Nanobody designs against a Bacillales reverse transcriptase-like protein

Target, the reverse transcriptase-like protein from Bacillales: MEVFVDGASAGNPGPSGAGIVLKAEGIYEQFAIPLAVMTNHEAEFIAIKLGLEEAIKKQATLIRLYSDSKVAIEAIHKRHAKNPLFKPHLEAILEMADSFELFFAEWRNVSQNKQADQLARQAIKKQKQPGVK

Starting nanobody, numbered sequentially along the chain: QVQLVESGGGLVQAGGSLRLSCAASGFTVSDRASGWYRQAPGKEREFVAAILGSEDTTYYADSVKGRFTISRDNAKNTVYLQMNSLKPEDTAVYYCAVKREGRGSRGYGYLYWGQGTQVTVSS

In silico complex, binder last:
């Protein structure tokens, strides 16, 4: 299963969102998930965590995770994050990653992650539309 | 001592075939998830194929489906990648990876890696 994720924030910190795309044989699912006020980097870690949770619900065994966050991908590869804001998210990510039969995390530029980016921004817009006038 | 040694790379004309081997020593490959990755100069590392420990289920990148076949020979303690209908775009260093622990073990993120073997496909 391919898992494309993006975290976005309207400000740094600001209202945030996660975009997730799951792709496999017979599966194409999209999620736009509103997040709390946070930094863009924290939103990227949370988007990965949420994407892997959805993959677990699909009972996926091989995961190919794609993110345009070098910070998050490097933290996964090193199994370490210096920033205490990222540590609990990374810990949850690594626990899930270790539960798959095979797990790969790869960086991709934003042009190769457009749908997840659009979903993350869509999730932010949902928060900025709090109802009818 | 644990070692993975790739072989079978080389220069081949477009449309040709190569068989890559990944011979393991110091551990057995049976029931271990294994895979092949490749990296061309100036490009990101890319997934090619995987064979899982359970039921030998296989997965392929879309760019190689129908052309490449991953397999495992437990008697020879070797993972193979049969590459047919090769294209210039397949030119890369090919890396073998094998899980350090058996199927269902914690620590799926721990892999043995080979040193890589060069595949060059000329037009």
């Amino acid at each position: 299963m391919e898992v494309f994720v993006d975290g976005a924030s309207a400000g740094n910190p600001g209202p945030s969102g996660a975009g997730i795309v799951l792709k496999a044989e017979g599966i194409y699912e999209q999620f736009a998930i509103p997040l709390a006020v946070m930094t863009n980097h924290e939103a990227e870690f949370i988007a990965i965590k949420l994407g892997l949770e959805e993959a677990i619900k699909k009972q996926a065994t091989l995961i190919r995770l794609y993110s345009d966050s070098k910070v998050a991908i490097e933290a996964i590869h090193k199994r370490h994050a210096k920033n205490p804001l990222f540590k609990p998210h990374l810990e949850a990510i690594l626990e899930m990653a270790d539960s798959f039969e095979l797990f790969f995390a790869e960086w991709r530029n934003v042009s190769q992650n457009k749908q997840a980016d659009q979903l993350a921004r869509q999730a932010i817009k949902k928060q900025k539309q709090p109802g009818v006038k | 001592q644990v070692q993975l040694v790739e072989s079978g790379g080389g220069l081949v004309q477009a449309g040709g075939s190569l068989r890559l081997s990944c011979a393991a020593s110091g551990f057995t490959v049976s029931d271990r998830a294994s895979g092949w990755y490749r990296q061309a100069p100036g490009k990101e590392r890319e997934f090619v194929a995987a064979i899982l420990g359970s039921e030998d289920t296989t997965y392929y990148a879309d760019s190689v489906k129908g052309r490449f076949t991953i397999s495992r020979d437990n008697a020879k303690n070797t993972v193979y990648l049969q590459m047919n209908s090769l294209k210039p775009e397949d030119t890369a260093v090919y890396y073998c990876a094998v899980k350090r622990e058996g199927r269902g073990s914690r620590g799926y993120g721990y892999l043995y890696w080979g040193q890589g073997t060069q595949v060059t496909v000329s037009s």

All structures and binding changes here were predicted by computation, and none was measured.

1. The first design put phenylalanine in place of Ser34, a CDR1 residue that only grazed target Leu102. This was expected to help, and the design became the current lead. The ring also just grazed Leu102, but hydrogen bonds appeared from binder Lys99 to the backbone of target Asp98 and from binder Tyr110 to target Arg79, suggesting an indirect effect on CDR3.

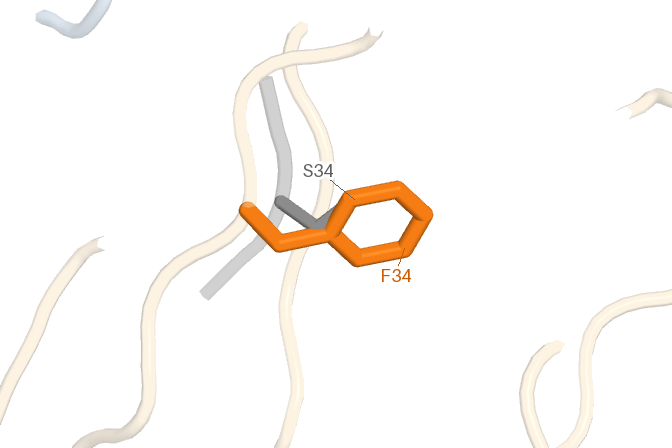
Phenylalanine in place of Ser34, with the old side chain gray, the new one orange and no target residues (blue in later close-ups) near enough to draw. These views use one predicted model apiece and draw its polar contacts as dashes; only those that persist from model to model count as bonds in the text.

2. Tryptophan went in place of Arg106 in CDR3, whose positive charge lay near that of target Arg79. The replacement was expected to hurt badly and was dropped. No reliable bound structure emerged, so the cause was unclear, although the bulky ring may have disturbed the loop.

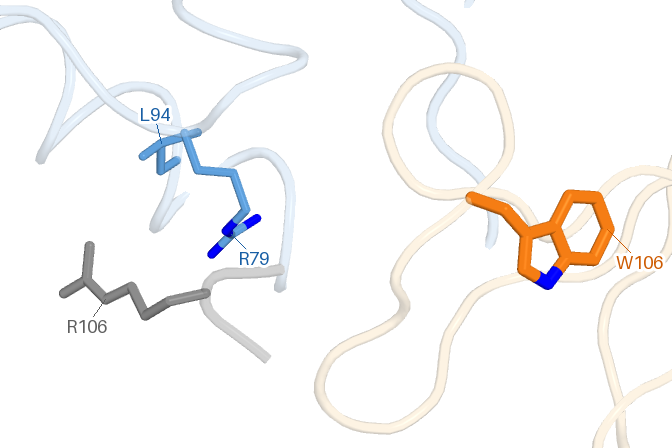
Tryptophan in place of Arg106, overlaid on the earlier pose, with target Arg79 and Leu94.

3. This design had lysine in place of Leu52 and asparagine in place of Tyr59, both in CDR2, and glutamate in place of Ser105 in CDR3. Leu52 had rested against target Leu62 and Glu101, Tyr59 against Leu62, and Ser105 had no lasting partner. Together they were expected to help, giving a new current lead. Lys52 hydrogen-bonded to target Thr61 and still lay against Leu62, while Asn59 brushed Leu62 and Glu105 brushed target Arg79. Both new charges plausibly complemented the nearby surface, though no replacement could be credited individually.

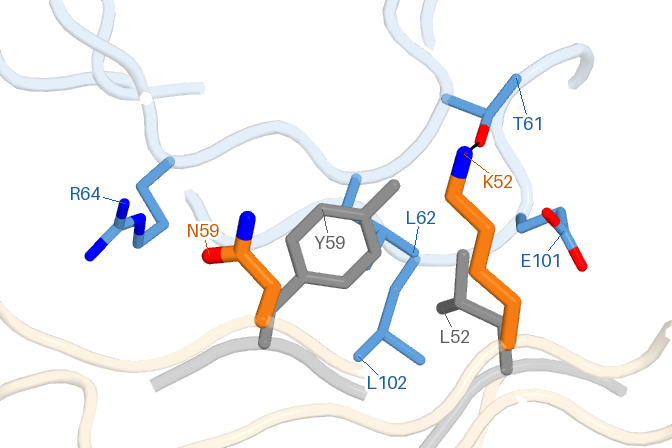
Lysine in place of Leu52 and asparagine in place of Tyr59, with target Thr61, Leu62, Arg64, Glu101 and Leu102.

4. Next came glycine in place of Ala33 in CDR1, serine in place of Phe34 and leucine in place of Lys52. Ala33 had sat against target Glu101 and Leu102, Phe34 had grazed Leu102, and Lys52 had contacted Thr61 and Leu62. The combination was expected to hurt and was set aside. Gly33 and Ser34 made only faint contact, and Leu52 covered target Leu62, Glu101 and Leu102. Losing the Thr61 hydrogen bond, and binder Tyr108's contact with target Lys78, may have outweighed that packing.

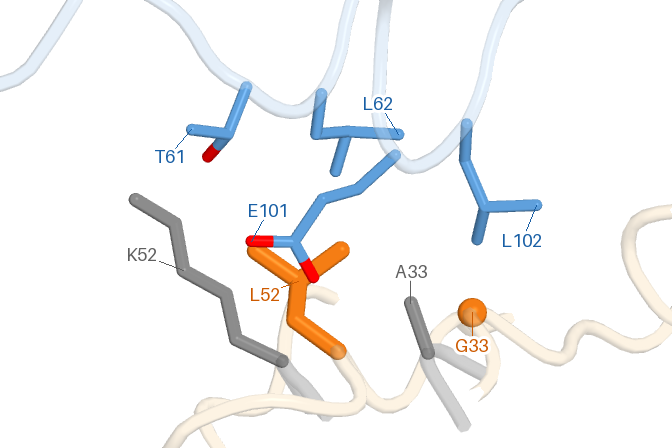
Leucine in place of Lys52 and glycine in place of Ala33, with target Thr61, Leu62, Glu101 and Leu102.

5. The replacements were isoleucine in place of Ala33, serine in place of Phe34 and asparagine in place of Tyr108. The first two positions faced target Leu102, and Tyr108 in CDR3 lay on helical target residues His77 and Lys78. Heavy harm was expected, and the current lead stayed. The complex could not be modelled reliably; crowding at position 33 and the loss of either ring were possible causes.

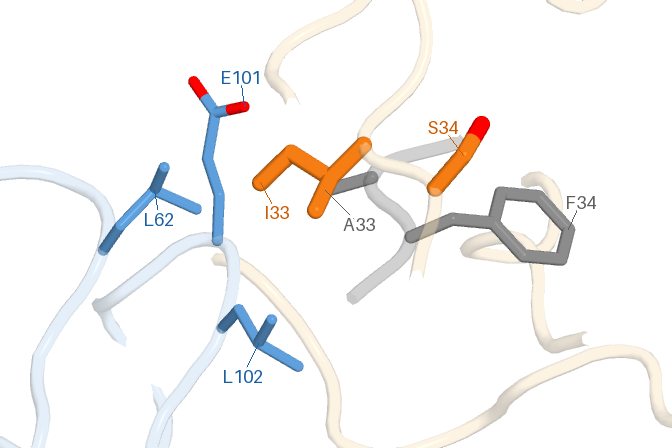
Isoleucine in place of Ala33 and serine in place of Phe34, with target Leu62, Glu101 and Leu102.

6. Serine went in place of Phe34 alone, at the margin of target Leu102. This was expected to hurt greatly and was not kept. No dependable pose was found. The ring's faint target contact did not explain this, but it may have supported the neighbouring loops in this particular sequence.

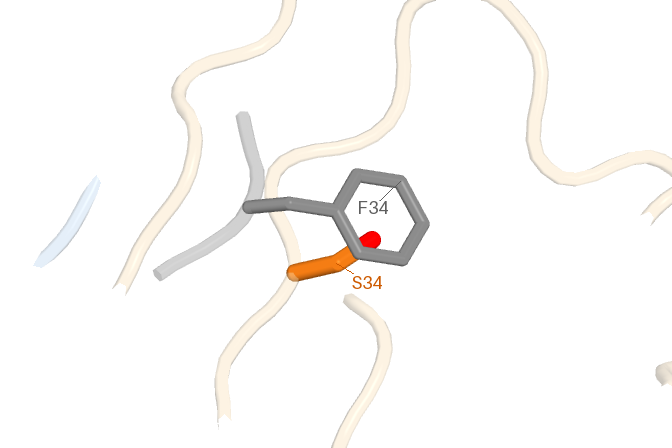
Serine in place of Phe34, with no target residue near enough to draw.

7. This design combined glycine in place of Ala33, serine in place of Phe34 and phenylalanine in place of Tyr110. Positions 33 and 34 faced target Leu102, while Tyr110 in CDR3 nestled among target Ile76, Arg79, Leu94, Ala97, Asp98 and Phe103. The set was expected to help and became the current lead. Phe110 occupied the same pocket, trading Asp98 for His77, and Gly33 and Ser34 hardly met the target. Framework contacts also rearranged, with binder Glu44 forming a salt bridge to target Arg108. A ring without a hydroxyl may have suited the largely nonpolar pocket, though its contribution was not isolated. Phe34 was evidently dispensable in this combination.

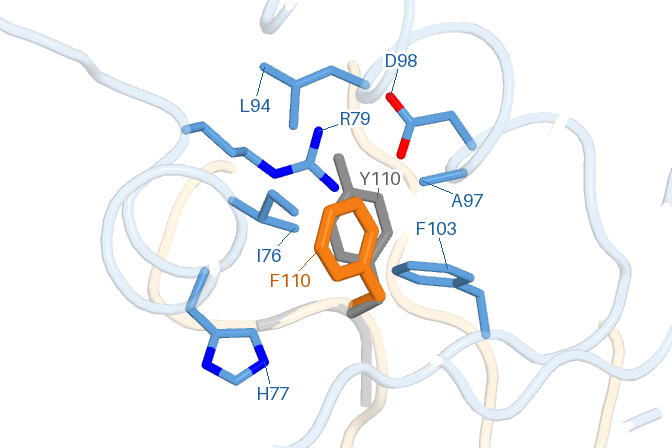
Phenylalanine in place of Tyr110, with target Ile76, His77, Arg79, Leu94, Ala97, Asp98 and Phe103.

8. Alanine went in place of Gly33, proline in place of Gly109 and glutamine in place of Phe110. Gly33 had skimmed target Glu101 and Leu102, Gly109 had made a main-chain hydrogen bond with target His77, and Phe110 had filled the pocket. The design was expected to hurt severely and was discarded. It yielded no trustworthy pose, perhaps because proline restricts the backbone and lacks an amide hydrogen, while glutamine is polar for such a pocket.

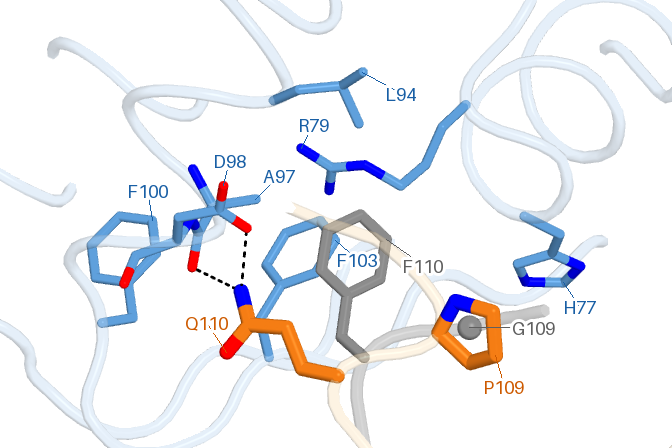
Glutamine in place of Phe110 and proline in place of Gly109, with target residues including His77, Leu94, Ala97 and Phe103.

9. The next design had serine in place of Ala50, leucine in place of Gly53 and alanine in place of Leu111. In CDR2, Ala50 had touched target Leu62 and the Gly53 backbone had hydrogen-bonded to target Glu101; in CDR3, Leu111 had covered the target strand from Leu102 to Phe104. These were expected to hurt a great deal and were left behind. Without a reliable complex, lost nonpolar packing and a strained CDR2 turn remained only guesses.

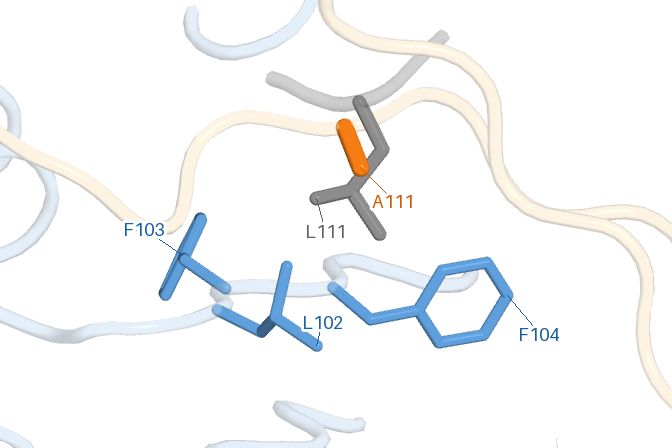
Alanine in place of Leu111, with target Leu102, Phe103 and Phe104.

10. CDR3 received asparagine in place of Tyr108, proline in place of Gly109 and tyrosine in place of Phe110. Tyr108 had hydrogen-bonded to target Glu74 and His77 and leaned on Lys78, Gly109 had bonded to His77, and Phe110 had held the pocket. The trio was expected to hurt sharply, leaving the current lead unchanged. The nanobody shifted, Asn108 and Pro109 made only glancing contacts, and Tyr110 kept just target Ile76 and Phe103. The loop had probably lost its grip on the helix.

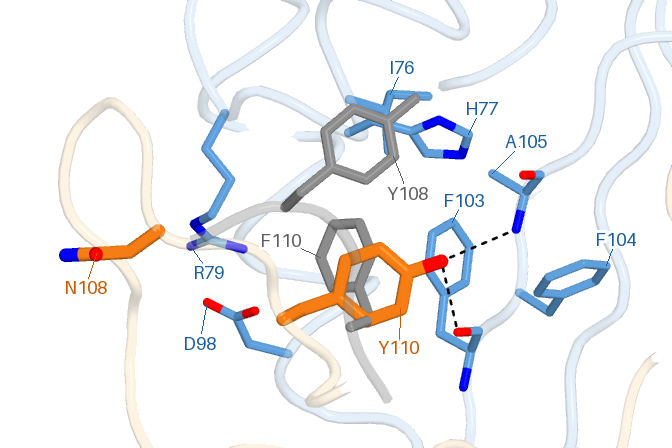
Tyrosine in place of Phe110 and asparagine in place of Tyr108, with target residues including Ile76, His77, Arg79 and Phe103.

11. Also in CDR3, histidine went in place of Lys99, with tryptophan in place of both Gly102 and Phe110. Lys99 had hydrogen-bonded to the backbone of target Asp98 and Phe100, Gly102 had grazed target Arg79 and Asp98, and Phe110 had occupied the pocket. The design was expected to hurt considerably and went no further. Its placement was uncertain. Histidine may have lacked lysine's reach, and either tryptophan could have been too large.

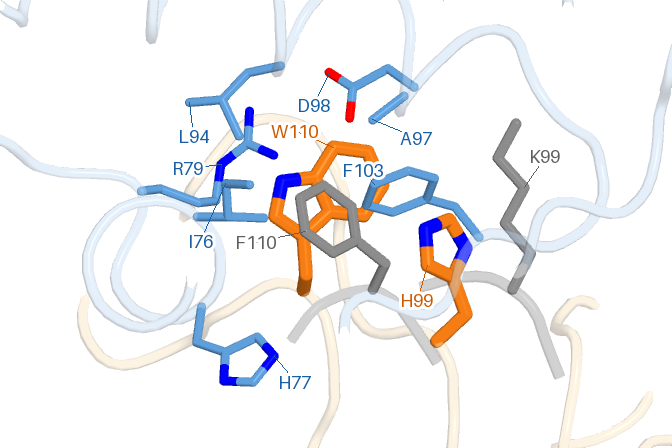
Tryptophan in place of Phe110 and histidine in place of Lys99, with target residues including Ile76, Leu94, Asp98 and Phe103.

12. This design carried glutamine in place of Gly102, histidine in place of Tyr108 and threonine in place of Gly109. Gly102 had lightly touched target Arg79 and Asp98, while the other two had hydrogen-bonded to the helix bearing target His77. It was expected to hurt badly and was not retained. Gln102 and Thr109 found no stable partners, and His108 merely skimmed target His77 and Arg79. The lost helix bonds were a likely cause.

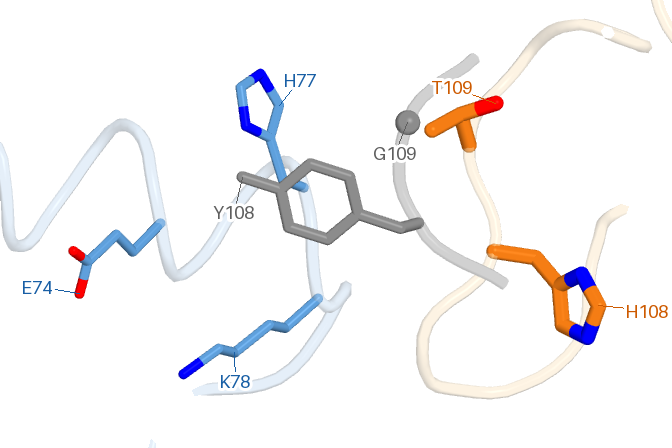
Histidine in place of Tyr108 and threonine in place of Gly109, with target Glu74, His77 and Lys78.

13. Alanine in place of Gly33 accompanied serine in place of Tyr108 and tyrosine in place of Phe110. The old residues had respectively grazed target Glu101 and Leu102, gripped the helix and filled the pocket. The current lead stayed, as these were expected to hurt greatly. No credible pose resulted. Ala33 and Tyr110 had appeared together in earlier leads, casting suspicion on the short Ser108, although those leads also had Phe34.

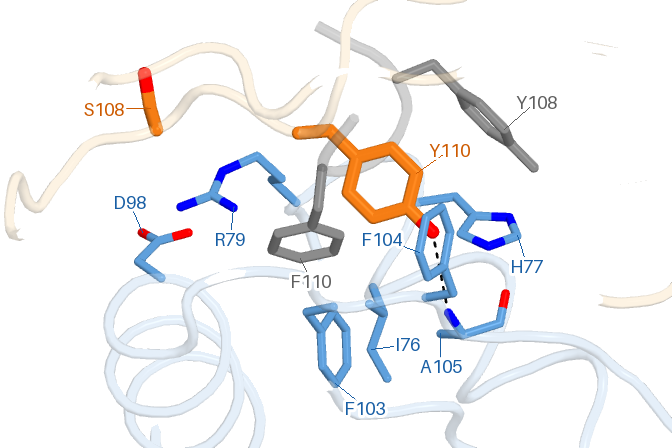
Tyrosine in place of Phe110 and serine in place of Tyr108, with target residues including Ile76, His77, Arg79 and Phe103.

14. Glycine went in place of Ala50, leucine in place of Phe110 and threonine in place of Leu111, residues that had contacted target Leu62, the pocket and the Leu102 to Phe104 strand, respectively. Severe harm was expected, and none was carried forward. The model could not settle on a complex, possibly because all three replacements reduced nonpolar surface.

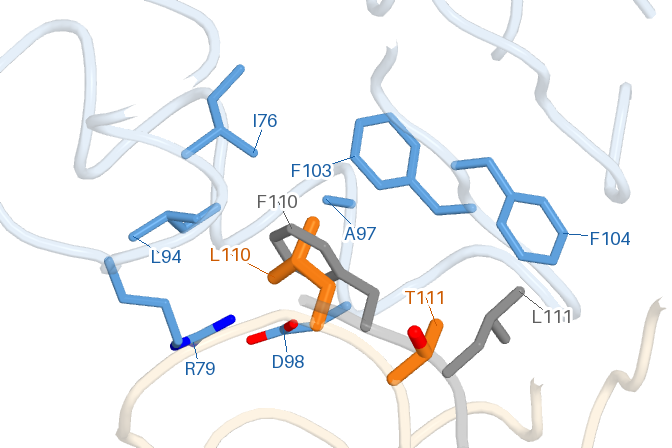
Leucine in place of Phe110 and threonine in place of Leu111, with target residues including Ile76, Leu94, Phe103 and Phe104.

15. The sole replacement was isoleucine in place of Phe110, the ring among target Ile76, His77, Arg79, Leu94, Ala97 and Phe103. It was expected to hurt heavily and was dropped. The pose moved, and Ile110 retained only Arg79. Hydrophobicity alone seemed insufficient, as the shorter, branched side chain probably could not fill the pocket like a flat ring.

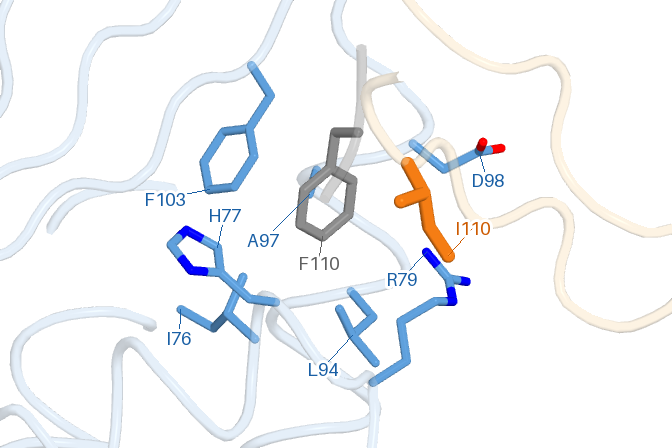
Isoleucine in place of Phe110, with target Ile76, His77, Arg79, Leu94, Ala97, Asp98 and Phe103.

16. Valine went in place of Tyr108, which had lain across target Glu74, His77 and Lys78 and hydrogen-bonded to the first two. This was expected to hurt, so the tyrosine stayed. Val108 made only a backbone hydrogen bond to target Arg79. Tyrosine's long ring and hydroxyl together probably suited this polar helix face.

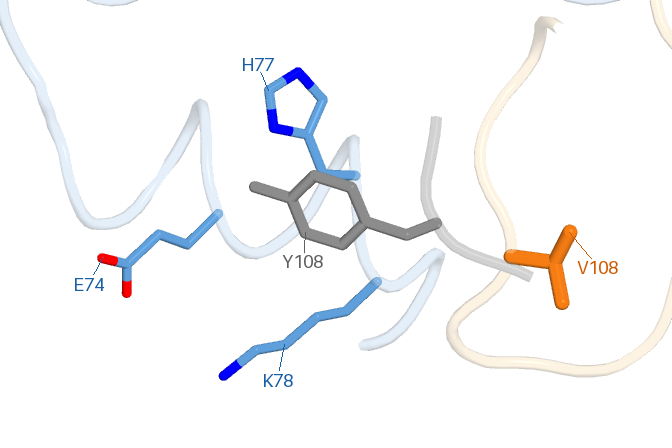
Valine in place of Tyr108, with target Glu74, His77 and Lys78.

17. Phenylalanine went in place of Gly33, which had only skimmed target Glu101 and Leu102. The replacement was expected to hurt greatly and was not adopted. No convincing pose emerged, suggesting that a position which had accommodated glycine or alanine lacked room for a ring.

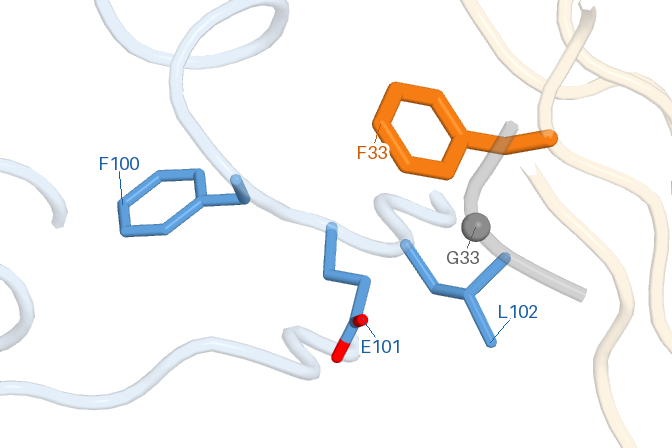
Phenylalanine in place of Gly33, with target Phe100, Glu101 and Leu102.

Design 7 was the best overall, predicted to bind far better than the start, with moderate confidence in its interface. It carried Gly33, Lys52, Asn59, Glu105 and Phe110, with position 34 back to serine.

Final nanobody: QVQLVESGGGLVQAGGSLRLSCAASGFTVSDRGSGWYRQAPGKEREFVAAIKGSEDTTNYADSVKGRFTISRDNAKNTVYLQMNSLKPEDTAVYYCAVKREGRGERGYGFLYWGQGTQVTVSS

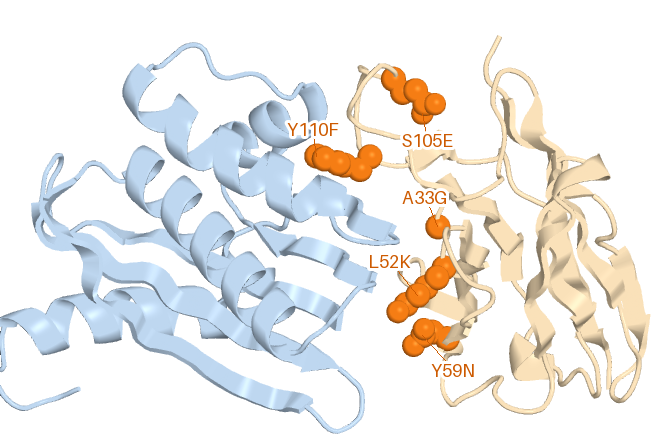
The final complex, with the target pale blue, the nanobody pale orange and side chains that differ from the start as orange spheres.

Against this target, the predictions favored an interface anchored by CDR3: phenylalanine at 110 in the pocket around target Ile76, Leu94, Ala97 and Phe103, and tyrosine at 108 against target Glu74, His77 and Lys78. Single replacements supported both choices. With less certainty, since they changed only in groups, the predictions favored binder Gly109 bonding to target His77, Lys99 reaching the target backbone and Leu111 covering target Leu102 to Phe104. The same caution applied to Ala50 against target Leu62, and to Lys52 and Gly53 beside target Glu101. Framework residues Tyr37, Phe47 and Trp113 added aromatic packing on the target's strands. The predictions disfavored bulk at binder position 33, tryptophan at 106 and loss of the ring at 108 or 110, while the value of a ring at 34 depended on the surrounding sequence.